# Mutating a nanobody against a Nocardia acyl carrier protein

The target is an acyl carrier protein from Nocardia: MTVLTSDSLKEIMQVVAHDPELAFDDNFLDTEFGEYDFDSLAVLELVTRIQKQCNLTIPDDVLEKLATPRDLLDYVSQQVGVSKK

The starting nanobody, numbered sequentially along its chain, is: EVQLVESGGGVVQPGGSLRLSCVASRINVSYRLMAWYRQTPGNQRDWLATITPNGKLEYADSVKGRFTVSRDNAKNTVYLQMNSLRPEDTALYYCRDEIYGYWGQGTLVTVSS

All structures and outcomes described here are model predictions, and none comes from an experiment.

Step 1. R96L+Y100L is predicted to diminish binding sharply, so the starting design remains the parent. In the binder's CDR3 loop, R96 forms a salt bridge with target D7, while Y100 lies against target L29, L73 and D74 and hydrogen-bonds to D74. Leucine is hydrophobic but supplies neither the charge nor the hydroxyl. The mutant has no reliable modelled pose, and either mutation could be responsible.

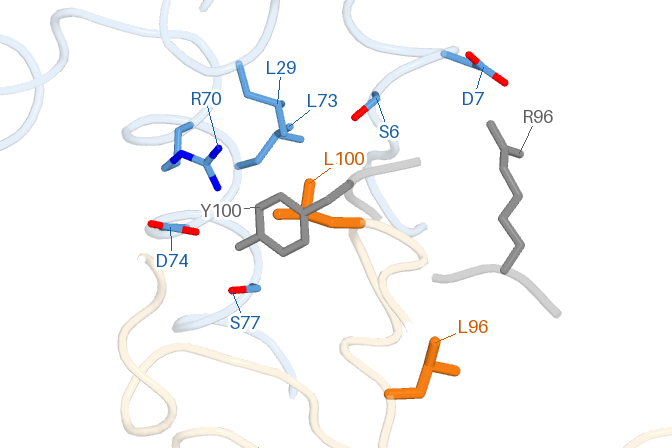
R96L+Y100L near target D7, L29, L73 and D74, with old side chains in gray, new ones in orange and target residues in blue. Dashes in these pictures mark polar contacts in a single prediction; the text counts only contacts that most of the models share.

Step 2. T52L+I99T gives a large predicted loss and is discarded. Binder T52, in CDR2, only grazes target V82, and binder I99 makes a backbone-to-backbone hydrogen bond with target S6. Threonine could in principle keep that bond, so lost hydrophobic bulk at 99 or added bulk at 52 may matter, but the mutant's placement is too uncertain to tell.

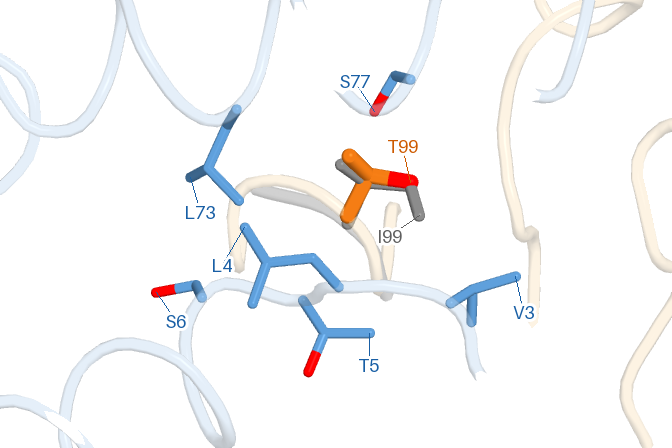
I99T beside target V3, L4, T5, S6, L73 and S77.

Step 3. R32H+T52A is predicted to boost binding and becomes the parent. Neither arginine nor histidine at binder position 32 holds a steady contact here, and A52 gives up the faint touch on target V82. The nanobody shifts, however: its Y31 gains a backbone hydrogen bond to target S77, and its L33 and P53 settle against target V3. Binder P53 leaves target V82, and binder Y102 loses a hydrogen bond to target R70. The smaller side chains may allow a better seating, though neither can be credited alone.

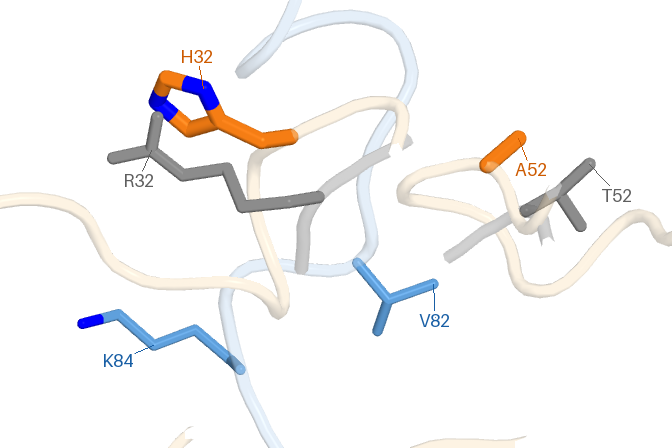
R32H+T52A with target V82 and K84.

Step 4. For Y100S+Y102W the predicted effect is strongly negative, and the parent is kept. Binder Y100 rests on target L29, R70 and D74 and hydrogen-bonds to D74, while binder Y102 also leans on target L29. Serine keeps a hydroxyl but lacks the ring's reach and surface, and tryptophan needs more room. Either could explain why no convincing complex emerges.

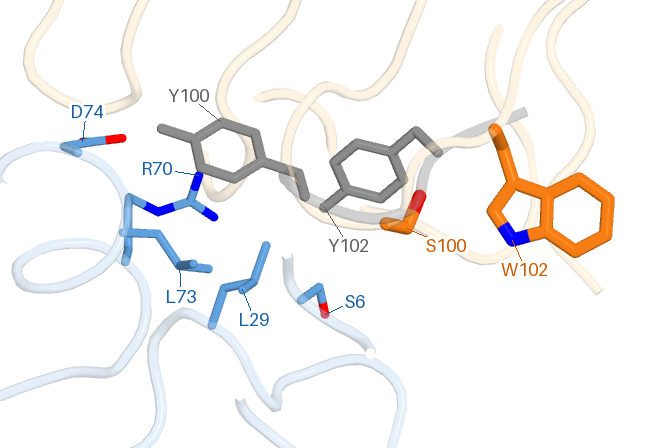
Y100S+Y102W with target S6, L29, R70, L73 and D74.

Step 5. N28I+L33N brings a predicted gain, and both mutations join R32H+T52A in the parent. Binder position 28 has no steady contact before or after, while position 33 trades packing on target V3 for a light touch on target S77. The nanobody moves again, losing its P53 contact with target V3, its N54 contact with target V80 and its R96 salt bridge to target D7. In exchange, binder R26 forms a salt bridge with target D30 and a backbone hydrogen bond to target R70, despite the two arginines' like charges. This new CDR1 anchor plausibly outweighs the losses.

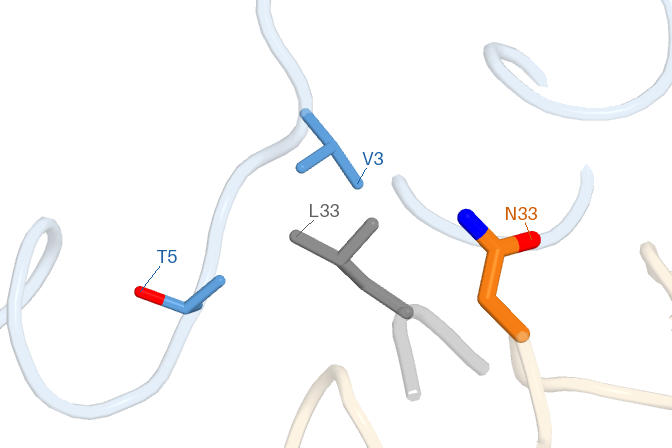
L33N beside target V3 and T5.

Step 6. The E98L+Y102T mutant is predicted to bind far more weakly and is dropped. In the parent, binder E98 only brushes target T5, and binder Y102 only brushes target L29. Such slight contacts do not explain why the mutant cannot be placed with confidence. These residues may instead help shape CDR3.

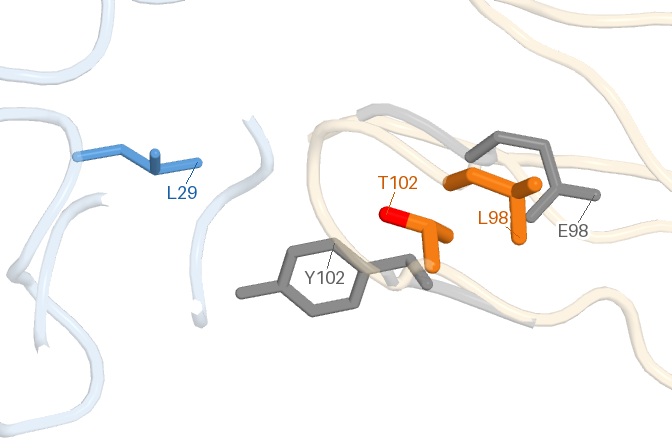
E98L+Y102T with target L29.

Step 7. R26A+Y31R produces a large predicted loss, leaving the parent unchanged. Alanine cannot reproduce the salt bridge from binder R26 to target D30. Binder Y31 lies along target D74 and Q78, with a backbone hydrogen bond to target S77, and arginine replaces its flat ring with a flexible, charged chain. Disturbing both CDR1 contacts may be why no dependable pose is found.

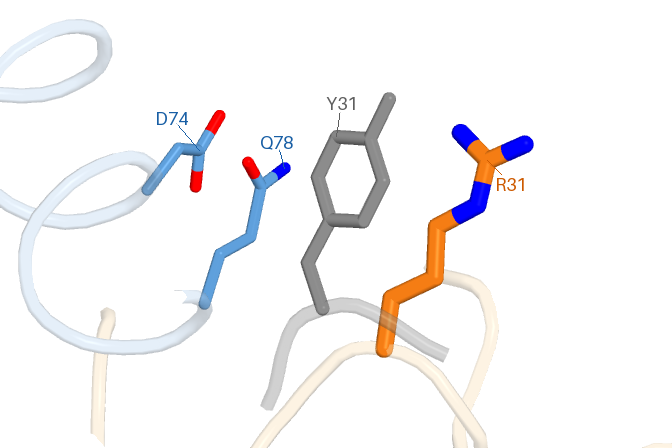
Y31R beside target D74 and Q78.

Step 8. H32F+P53L is predicted to diminish binding greatly and is not kept. In the current parent, binder H32 hydrogen-bonds to target D74, and binder P53 sits against target G81. Phenylalanine has no ring nitrogen to make that bond, and leucine may be too bulky for a close approach to glycine. The mutant's position is unresolved, so both explanations are inferences.

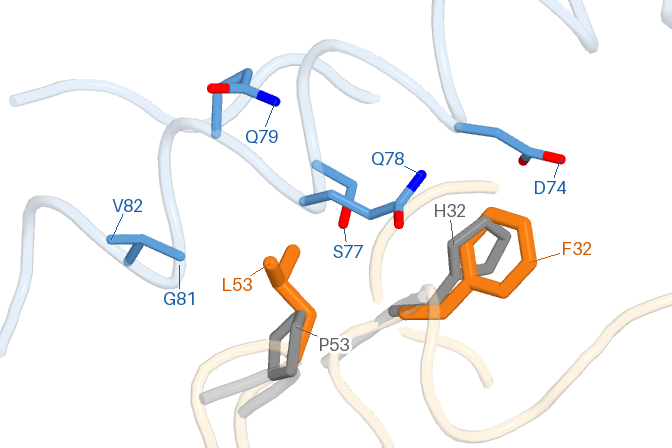
H32F+P53L laid onto the parent's pose, near target D74, S77, Q78, G81 and V82.

Step 9. The predicted effect of P53F+Y100I is strongly negative, and the parent stands. Binder Y100 now hydrogen-bonds to target R70 and D74 while nestling against target L29 and L73. Isoleucine offers hydrophobic surface but no side-chain hydrogen bonds. Phenylalanine, meanwhile, puts a large ring where the binder's compact P53 meets target G81. No trustworthy bound arrangement results.

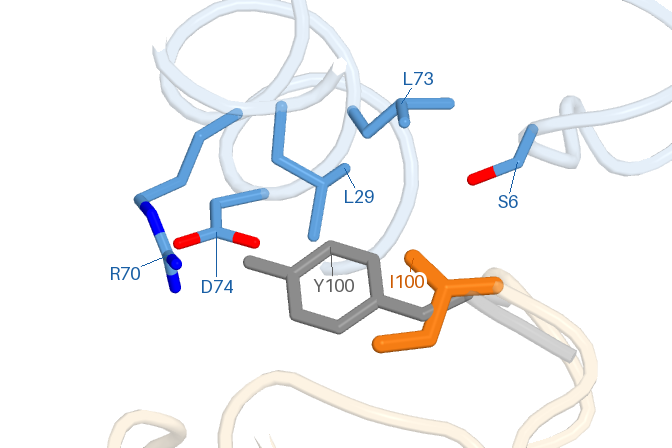
Y100I laid onto the parent's pose, among target S6, L29, R70, L73 and D74.

Step 10. N33Y+Y100E is predicted to bind much more weakly and is set aside. Binder N33 scarcely reaches target S77, and tyrosine may crowd that spot. Glutamate in place of binder Y100 would bring a negative charge beside target D74 and the hydrophobic L29 and L73, probably a poor trade even with target R70 nearby. The model gives no clear pose.

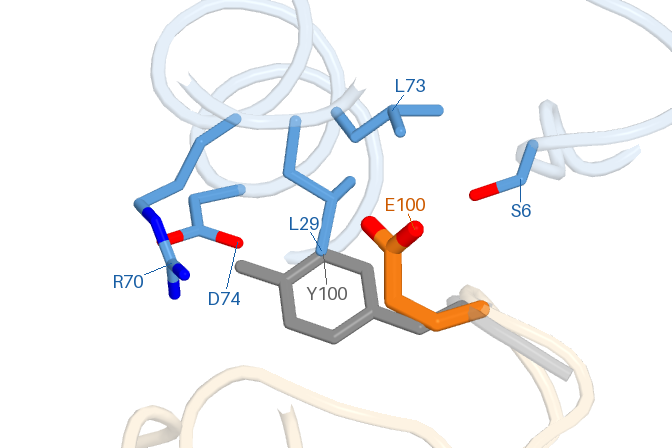
Y100E laid onto the parent's pose, near target L29, R70, L73 and D74.

Step 11. Y31L+L57T gives a predicted loss, so the parent is retained. Binder L31 preserves the tyrosine's packing against target D74 and Q78 and its backbone hydrogen bond to target S77. Binder position 57 has no lasting contact in either form. The contacts therefore do not explain the loss, although leucine may cover the helix surface less well than a ring does.

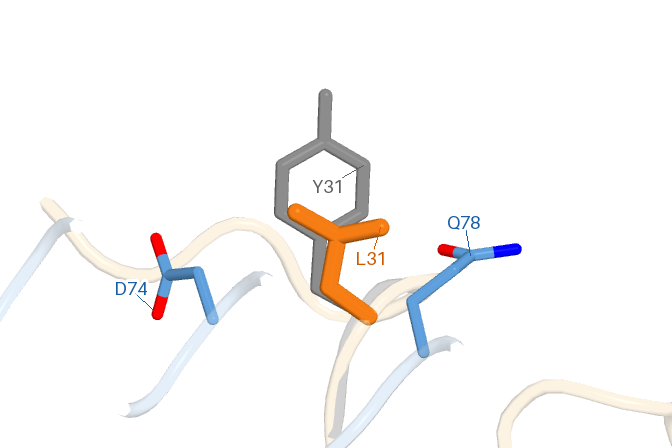
Y31L beside target D74 and Q78.

Step 12. N33I+I99T is predicted to diminish binding severely and is rejected. Binder T99 keeps the backbone bond to target S6 and the contact with target L73, but loses the packing on target S77. Binder I33 meets target V3, as leucine once did, and the pose shifts. Binder N54, R96 and E98 engage target V80, D7 and T5 respectively, while binder R26 loses its links to target D30 and R70. This partly reverses step 5, suggesting that an aliphatic side chain at 33 favors the earlier seating.

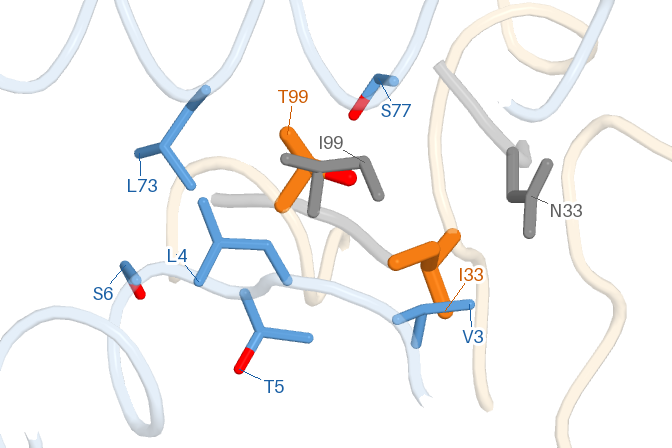
N33I+I99T with target V3, T5, S6, L73 and S77.

Step 13. With R26M+Y100Q comes a large predicted loss, and neither mutation is kept. Methionine is long, like binder R26, but has no charge to pair with target D30. Glutamine can form hydrogen bonds, yet lacks the ring that binder Y100 sets against target L29 and L73. With both sites altered, the model finds no secure placement.

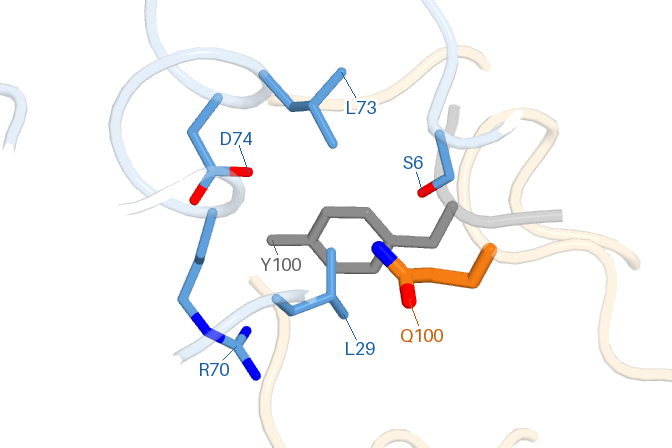
Y100Q laid onto the parent's pose, among target S6, L29, R70, L73 and D74.

Step 14. N33L+G101D has a strongly negative predicted effect, and the parent carries on. Binder N33 touches target S77 only lightly, and binder G101 has no steady contact, so direct contacts say little about why the pose becomes uncertain. Earlier parents dock with L33, which casts suspicion on G101D without isolating it. Glycine permits backbone angles that CDR3 may need.

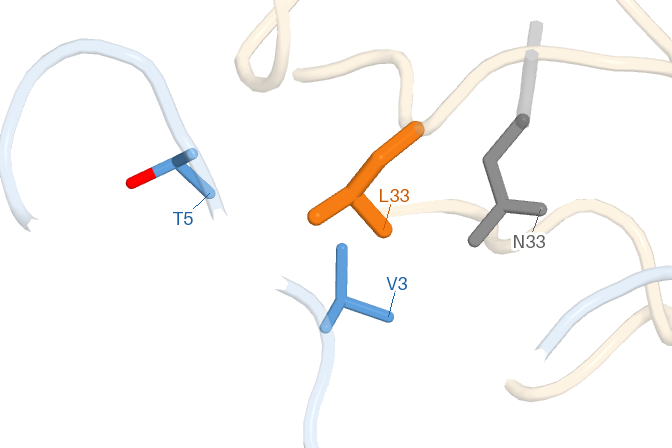
N33L beside target V3 and T5.

Step 15. The N54G+Y100Q mutant is predicted to bind far more weakly and goes no further. Binder N54 makes only glancing contact with target V82, whereas binder Y100 engages target S6, L29, R70, L73 and D74. As in step 13, Y100Q accompanies an ill-defined pose. That makes the missing tyrosine the likelier cause, though glycine could also loosen CDR2.

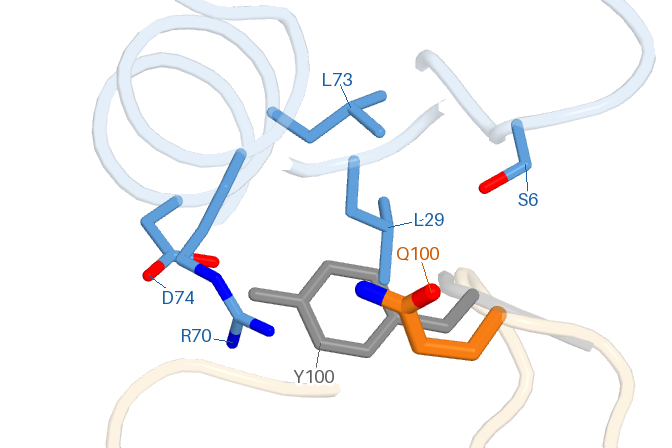
Y100Q overlaid on the parent's pose, with target S6, L29, R70, L73 and D74.

Step 16. Y31N+N54D leads to a large predicted loss and is discarded. Asparagine offers much less surface than binder Y31 to target D74 and Q78. Aspartate keeps the shape of binder N54, which skims target V82, but adds a charge beside that hydrophobic residue. Without a reliable mutant pose, neither explanation can be checked.

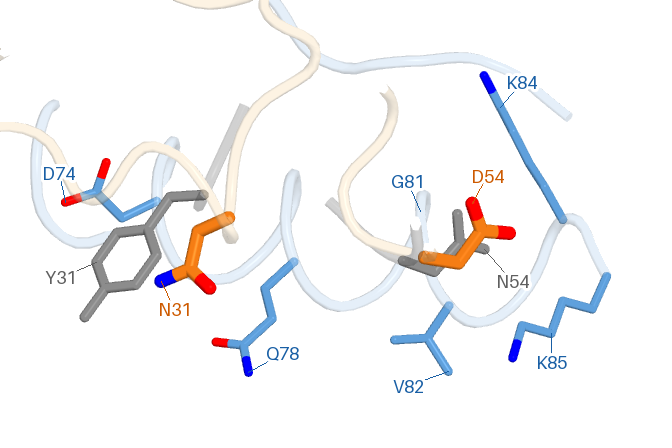
Y31N+N54D with target D74, Q78, G81, V82, K84 and K85.

Step 17. Y31L+H32Y is predicted to diminish binding steeply, so the parent stays. Binder L31 holds its contacts with target D74 and Q78 in step 11, but here no credible complex is modelled. The comparison points tentatively to H32Y: tyrosine is longer than histidine and may not fit where binder H32 hydrogen-bonds to target D74.

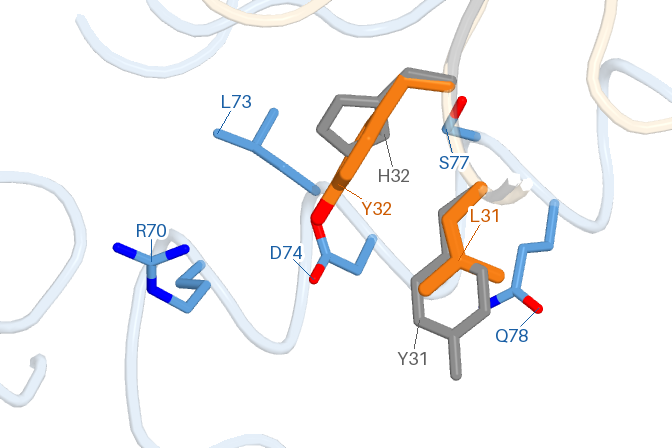
Y31L+H32Y laid onto the parent's pose, near target R70, L73, D74, S77 and Q78.

Step 18. For I28N+S30R the predicted effect is strongly negative, and neither mutation is adopted. Binder positions 28 and 30 make no steady target contact before or after, yet nearby binder Y31 stops packing against target D74. An indirect change in the shape of CDR1 is plausible, whether from restoring the original asparagine or from adding arginine.

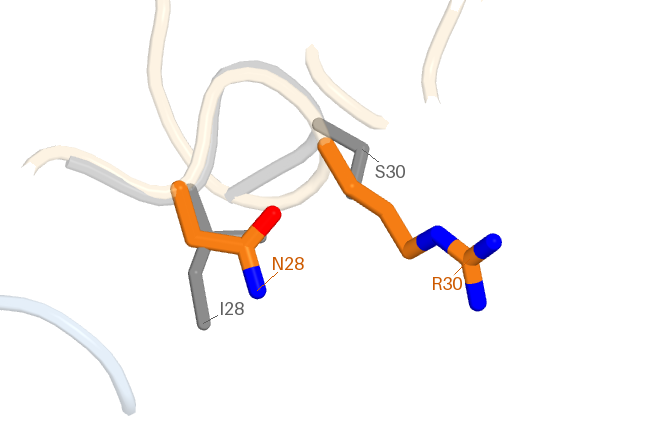
I28N+S30R, with no target residue close enough to be drawn.

The best design overall is the parent from step 5, carrying N28I+R32H+L33N+T52A. It is predicted to bind much more tightly than the starting nanobody, with moderate confidence in its modelled interface.

Its sequence is: EVQLVESGGGVVQPGGSLRLSCVASRIIVSYHNMAWYRQTPGNQRDWLATIAPNGKLEYADSVKGRFTVSRDNAKNTVYLQMNSLRPEDTALYYCRDEIYGYWGQGTLVTVSS

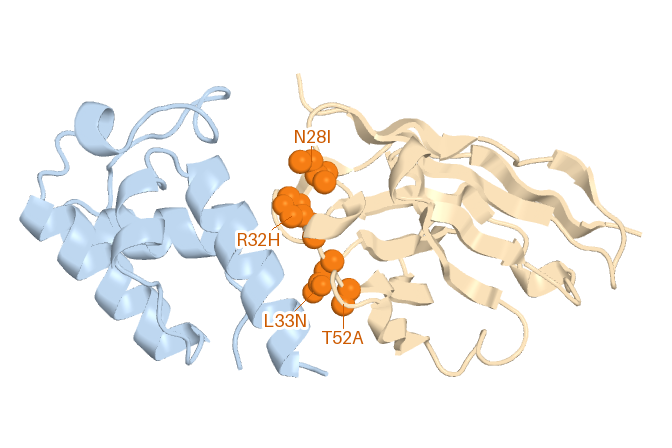
The whole final complex, with the target in pale blue, the binder in pale orange and the side chains that differ from the start as orange spheres.

The predictions favor a binder that covers the target's helical face from R70 to V82, together with neighboring target S6, L29 and D30. In CDR3 they favor isoleucine at 99, whose backbone bonds to target S6 while its side chain rests on target L73 and S77. At binder position 100 they favor tyrosine, which combines packing against target L29 and L73 with hydrogen bonds to target R70 and D74. Every design with leucine, serine, isoleucine, glutamate or glutamine there shows a large predicted loss, although each carries a second mutation and no other aromatic residue is tried.

In CDR1, the favored residues are a positively charged arginine at 26 for target D30, a broad tyrosine ring at 31 for target D74 and Q78, and a compact hydrogen-bonding histidine at 32 for target D74. In CDR2, proline at 53 fits closely against target G81. Asparagine at 33 and alanine at 52 accompany the improved seating, as does isoleucine at 28, though their separate contributions are unknown. The charge match remains imperfect, with binder E1 near target D30 and binder R26 near target R70.

The predictions argue against removing the binder's rings at 31 and 100 or its charge at 26, against a smaller polar residue at 99, and against bulky hydrophobic replacements at 32, 33, 52 and 53, all on the evidence of paired mutations. They also suggest care with binder positions 28, 30, 98, 101 and 102, which have little or no contact with the target but may hold the contacting residues in place.